# A minibinder against a bacterial STAS/SEC14 domain-containing protein

We start with a 78-residue minibinder that lays two helices across its target, a bacterial STAS/SEC14 domain-containing protein. Every structure and outcome here comes from a computational model, so treat them as plausible predictions that no experiment has checked.

Target: MRYNPKFKIWLDNNVLIAMVKGSWSQQDAEDFAQEFKAVVTPLLGDDWASVMLLDNWHLGVPGIEPVIKDLVRWKIARGLRYSAHVYWPSTVKEFQLDKMVQDVNSRFELQKFKQPQQAFDWLETHGFNTDNQQKLAVD

Starting design: HKTPDEIIEDVREQFEDVLKDADKLSKYELIALIDYLRELNSFAKKKVEKDNGVKDEDFDKALDELMQKYIDRLEKLL

Near the binder's N-terminus, Lys2 reaches target Pro89. On helix 1, Asp10 hydrogen-bonds to target Ser90 and the backbone of Thr91 and Val92, where a target helix begins. Binder Gln14, Asp17 and Val18 meet the target loop carrying His58 and Leu59.

On helix 2, Ala32 and Leu33 rest against target Pro62, while binder Tyr36, Glu39, Leu40 and Phe43 gather around target Phe95. Salt bridges join binder Glu39 to target Lys99 and binder Lys47 to target Glu94.

We compare each variant with the incumbent, the best design so far, from which it is made.

## The helix faces at Pro62, Val92 and Phe95

First comes A32I/L33G, which is expected to be a much weaker binder. Both original residues touch target Pro62, but the variant cannot be placed reliably. Isoleucine may crowd the site, and glycine removes a side chain while tending to loosen helices. Either could be responsible.

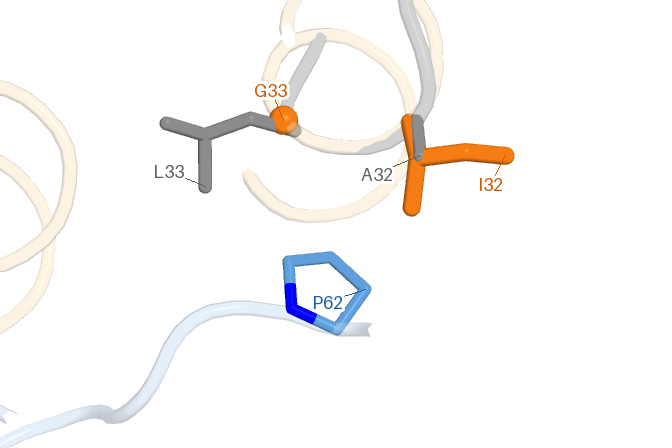
A32I/L33G is overlaid on the earlier pose beside target Pro62, with old side chains in gray, new ones in orange and target residues in blue. Here and below, any dashes link polar atoms that lie close in one sampled model; the text counts only contacts that most of the models share.

On helix 1, D10L/V18M ranks far lower, and its position on the target is uncertain. Aspartate is well suited to capping the start of a helix, and leucine cannot make Asp10's hydrogen bonds. That is a plausible cause, although Val18, which touches target Leu59, changes too.

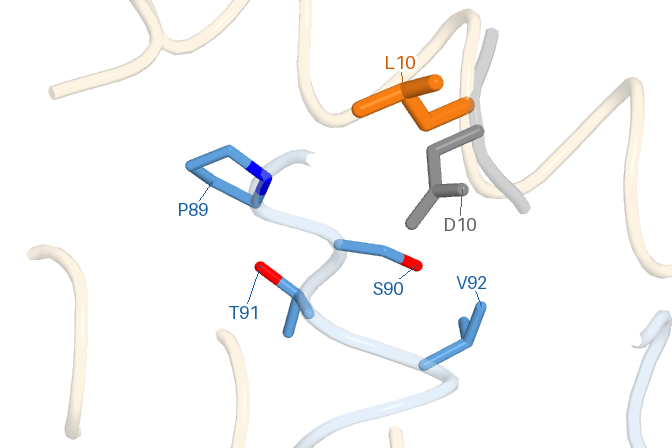
D10L is shown with target Pro89, Ser90, Thr91 and Val92.

Next, L40K is predicted to be strongly deleterious. Leu40 lies against target Val92 and Phe95, and with lysine there no dependable arrangement emerges. The likely problem is a charge in a greasy patch.

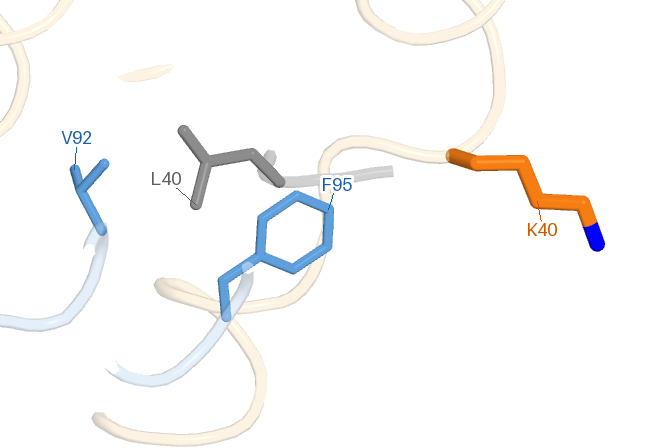
L40K is overlaid on the earlier pose beside target Val92 and Phe95.

L33V comes out behind in the prediction. Valine is shorter than leucine and less comfortable in a helix, so it may cover target Pro62 less well here, but the pose is too uncertain to tell. The starting design remains the incumbent.

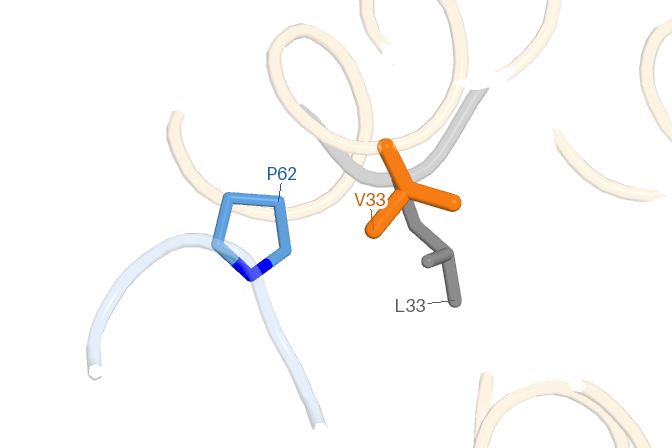
L33V is shown beside target Pro62.

## The stretch from Pro89 to Thr91

K2Q is expected to be a much stronger binder, and it becomes the incumbent. Lys2, in the N-terminal loop, touches target Pro89 and hydrogen-bonds to its backbone. Glutamine keeps those interactions, leans against target Ser90 and adds hydrogen bonds to the backbone and side chain of Thr91. Its amide can both donate and accept, which probably suits this polar turn. Binder Lys47 also gains contact with target Thr91.

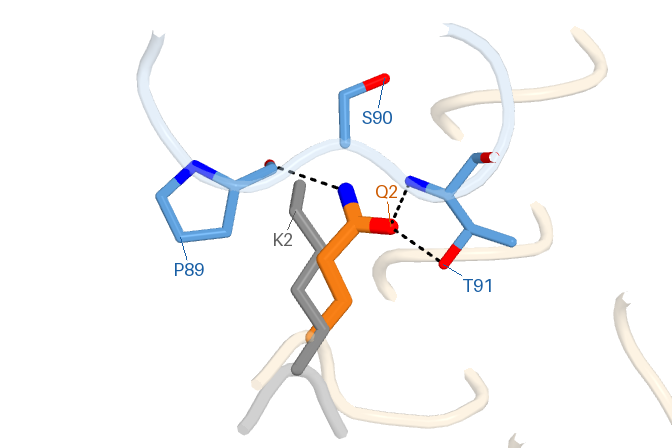
K2Q is shown with target Pro89, Ser90 and Thr91.

I7V, on helix 1, is predicted to be neutral and is set aside. Both side chains rest on target Thr91, suggesting that isoleucine's extra carbon contributes little.

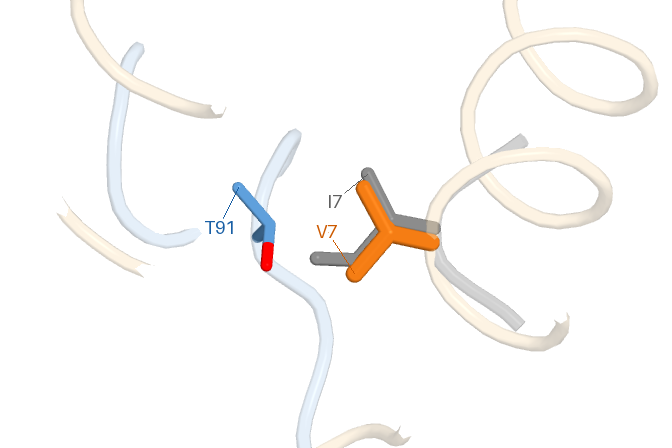
I7V is shown beside target Thr91.

## The surface between Pro62 and Phe95

With L40I, the ranking is about the same, so leucine stays. Isoleucine keeps the contacts with target Val92 and Phe95 and also reaches Leu59. Set beside the lysine variant, this suggests that being nonpolar matters more here than exact shape.

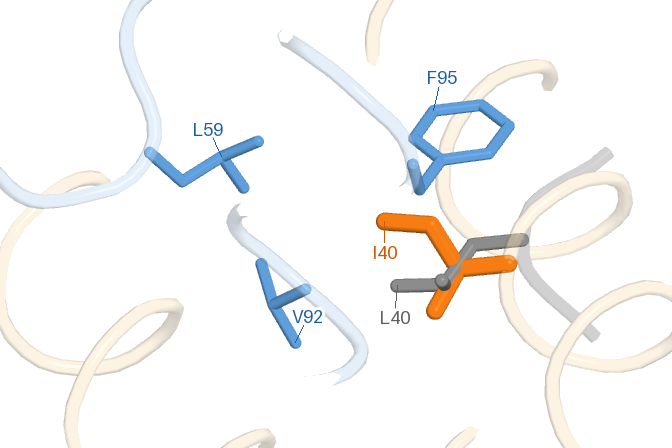
L40I is shown with target Leu59, Val92 and Phe95.

I7V/Y36M is a better predicted binder, and both substitutions carry forward. Val7 still touches target Thr91. Tyr36 spans target Leu59, Pro62, Phe95, Gln96 and Lys99, with a hydrogen bond to Gln96, whereas methionine keeps only Pro62 and Phe95.

Helix 1 adjusts as well. Gln14 trades its hydrogen bond to the target's Leu59 backbone for packing against Leu59 and Lys93, Phe15 meets target Val92, and Val18 leaves target Leu59. Because I7V alone is neutral, Y36M is the likelier contributor. Perhaps a flexible nonpolar chain fits between the two target rings more easily than tyrosine does.

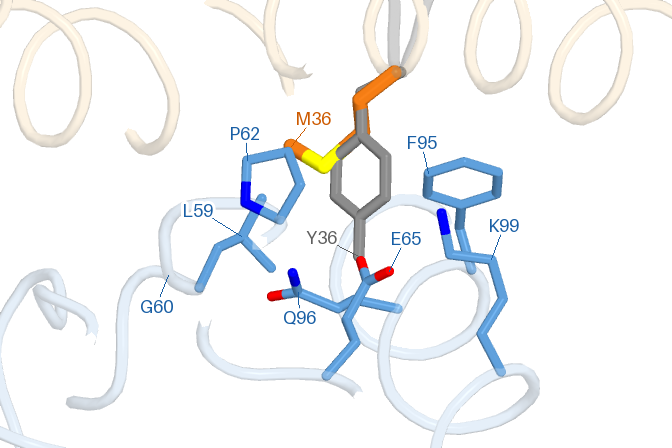
Y36M is shown with nearby target residues, including Leu59, Pro62, Phe95, Gln96 and Lys99.

F15Y/E39P falls far behind in the prediction. Phe15 touches target Leu59 and Val92, but tyrosine finds no lasting contact. Pro39 still meets target Phe95, yet gives up the salt bridge to Lys99 and may distort helix 2. We cannot separate these costs.

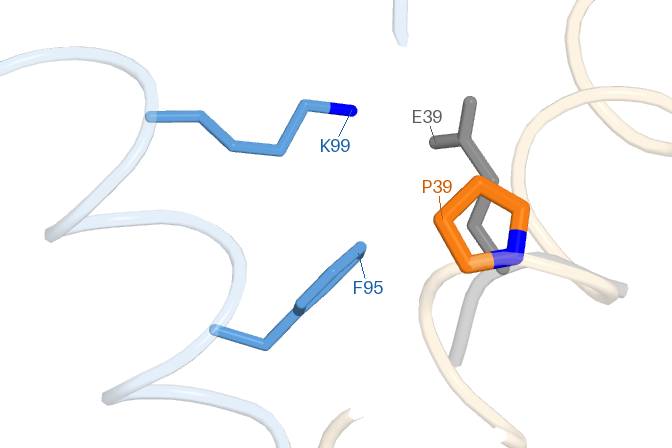
E39P is shown with target Phe95 and Lys99.

A32R/L33F ranks about level with the incumbent and is not kept. Both larger residues still lie against target Pro62, while binder Gln14 loses contact with target Val92. There seems to be room here, so bulk alone is an unlikely explanation for the A32I/L33G result.

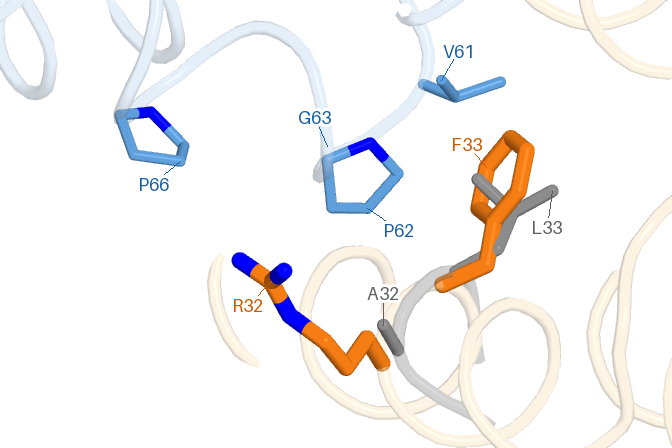
A32R/L33F is shown with target Val61, Pro62, Gly63 and Pro66.

M36R/E39G is a much poorer predicted binder. Arginine keeps target Pro62 and forms a salt bridge with Glu65, but it loses Phe95 and brings a positive charge near Lys99. Gly39 only grazes target Phe95 and cannot pair with Lys99. The new salt bridge apparently does not make up for these changes.

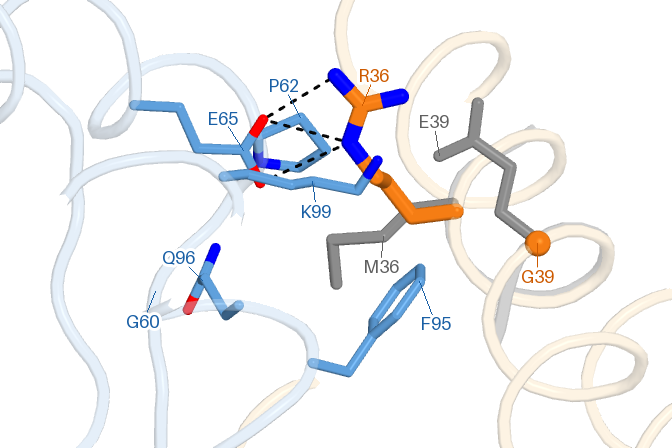
M36R/E39G is shown with nearby target residues, including Pro62, Glu65, Phe95 and Lys99.

## Ser90 to Glu94 and the neighbouring loop

For D10S/L33R, the prediction is strongly deleterious. Arg33 keeps target Pro62 and adds Val61. Ser10, however, merely brushes target Val92, with none of aspartate's hydrogen bonds. Binder Val11 also loses target Val92, and Gln14 loses its hydrogen bond to target Ser90 and its contact with Lys93. These losses along helix 1 point toward D10S, though no variant isolates it.

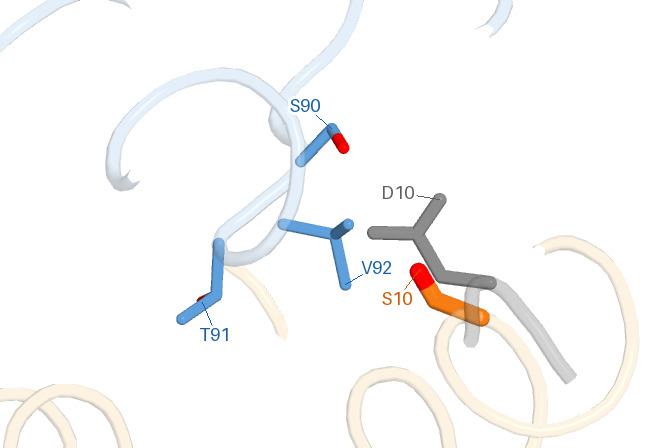
D10S is shown with target Ser90, Thr91 and Val92.

F15I/K47E comes out ahead in the prediction and becomes the incumbent. Where Phe15 rests on target Leu59 and Val92, isoleucine just skims Leu59. Glu47, on helix 2, keeps target Thr91 but replaces the salt bridge to target Glu94 with a close approach of negative charges. The contacts do not explain this gain, and neither substitution can claim it alone.

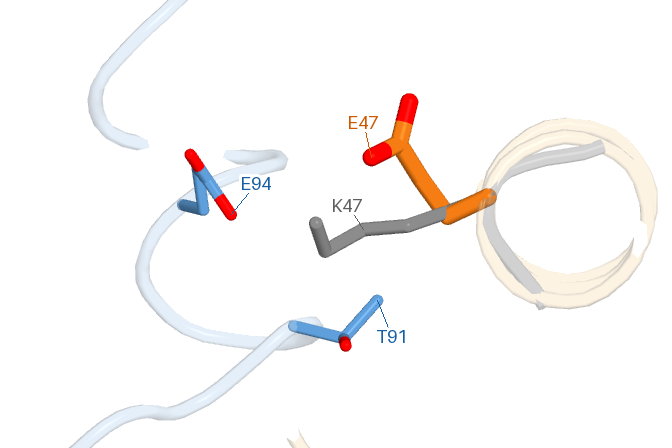
K47E is shown with target Thr91 and Glu94.

I15V/L40F is expected to bind about as well as the incumbent, which stays. Val15, like isoleucine, hardly reaches target Leu59. Phe40 keeps target Val92 and Phe95 and adds Thr91, while binder Asp10 loses its backbone hydrogen bonds to target Thr91 and Val92 and its packing against Val92. Gains and losses may cancel, so those particular hydrogen bonds do not look indispensable.

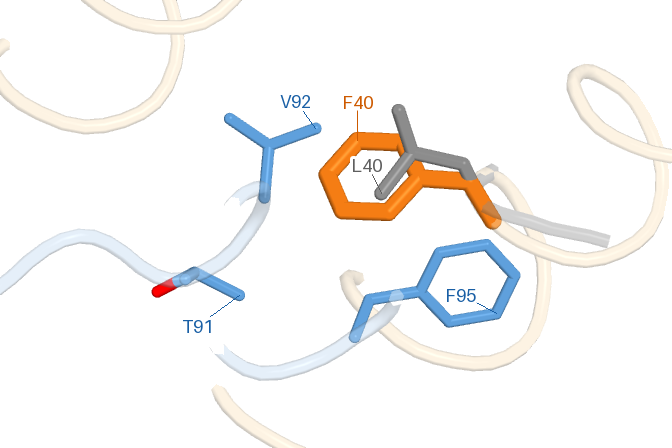
L40F is shown with target Thr91, Val92 and Phe95.

Q14N makes little difference to the ranking, and glutamine is retained. The shorter amide still touches target His58 and Val92, exchanges Lys93 for Leu59 and drops the hydrogen bond to Ser90. Binder Asp17 gains a hydrogen bond to the backbone of target Ser23, which may compensate.

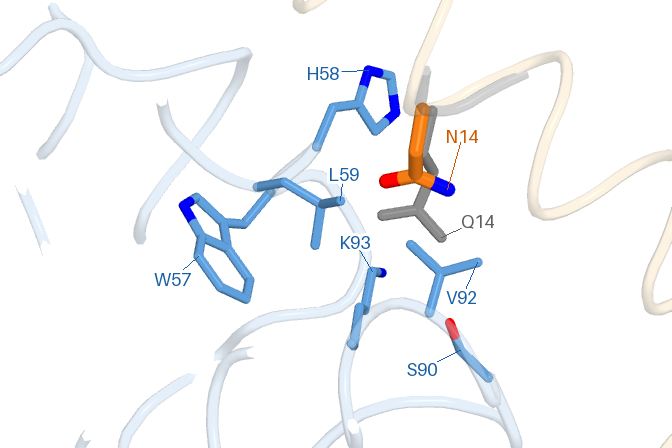
Q14N is shown with target Trp57, His58, Leu59, Ser90, Val92 and Lys93.

L33V/E47K is predicted to be neutral, leaving the incumbent in place. Position 33 shifts from target Pro62 to Val61, and Lys47 restores the salt bridge to target Glu94. Since L33V alone ranks lower in the starting design, the two effects may offset each other, or both may be small in this background.

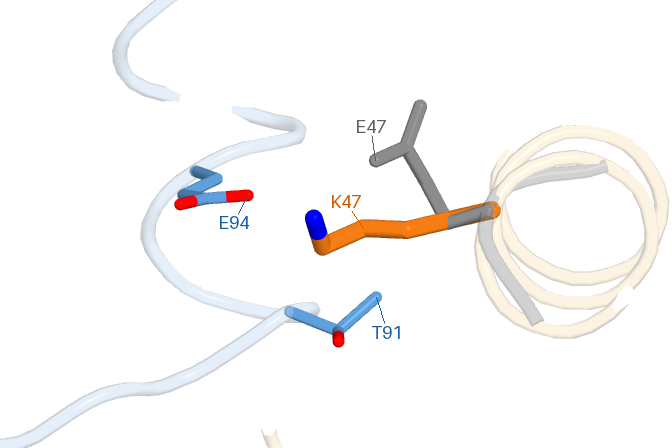
E47K is shown with target Thr91 and Glu94.

## The interface as a whole

The best design overall carries K2Q/I7V/F15I/Y36M/K47E. It is a far better predicted binder than the start, and its interface is modelled with confidence.

Final design: HQTPDEVIEDVREQIEDVLKDADKLSKYELIALIDMLRELNSFAKKEVEKDNGVKDEDFDKALDELMQKYIDRLEKLL

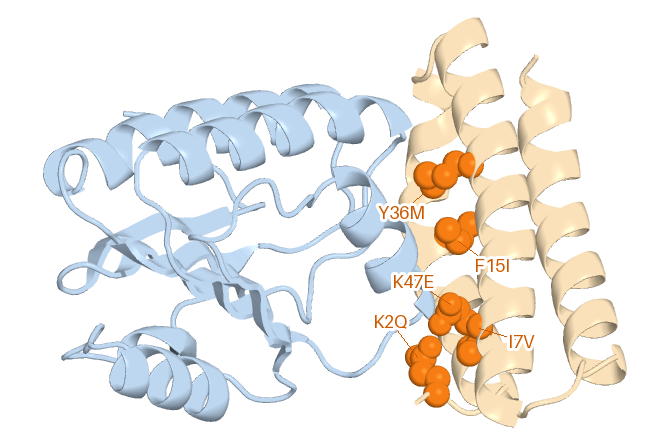
The final complex is shown with the target in pale blue, the binder in pale orange and the side chains that differ from the start as orange spheres.

So what does this target want? Around target Pro89 to Val92, the predictions favor hydrogen-bonding partners: glutamine at binder position 2, the clearest single gain, and aspartate at 10, although its replacements appear only in paired substitutions. Beside target His58, either amide serves at position 14.

Across target Val92, Phe95 and Pro62, they favor nonpolar cover, with methionine at binder position 36 and leucine, isoleucine or phenylalanine at 40. Binder Phe43 contributes to that cover but is untested. Every incumbent also keeps Leu33 on target Pro62 and Glu39 paired with target Lys99. Binder positions 7 and 15 accept valine or isoleucine, and a salt bridge from 47 appears optional.

The predictions argue against lysine at 40. With the caution that paired substitutions require, they also argue against arginine at 36, leucine or serine at 10, and helix-disrupting residues in helix 2, whether glycine at 33 or glycine or proline at 39.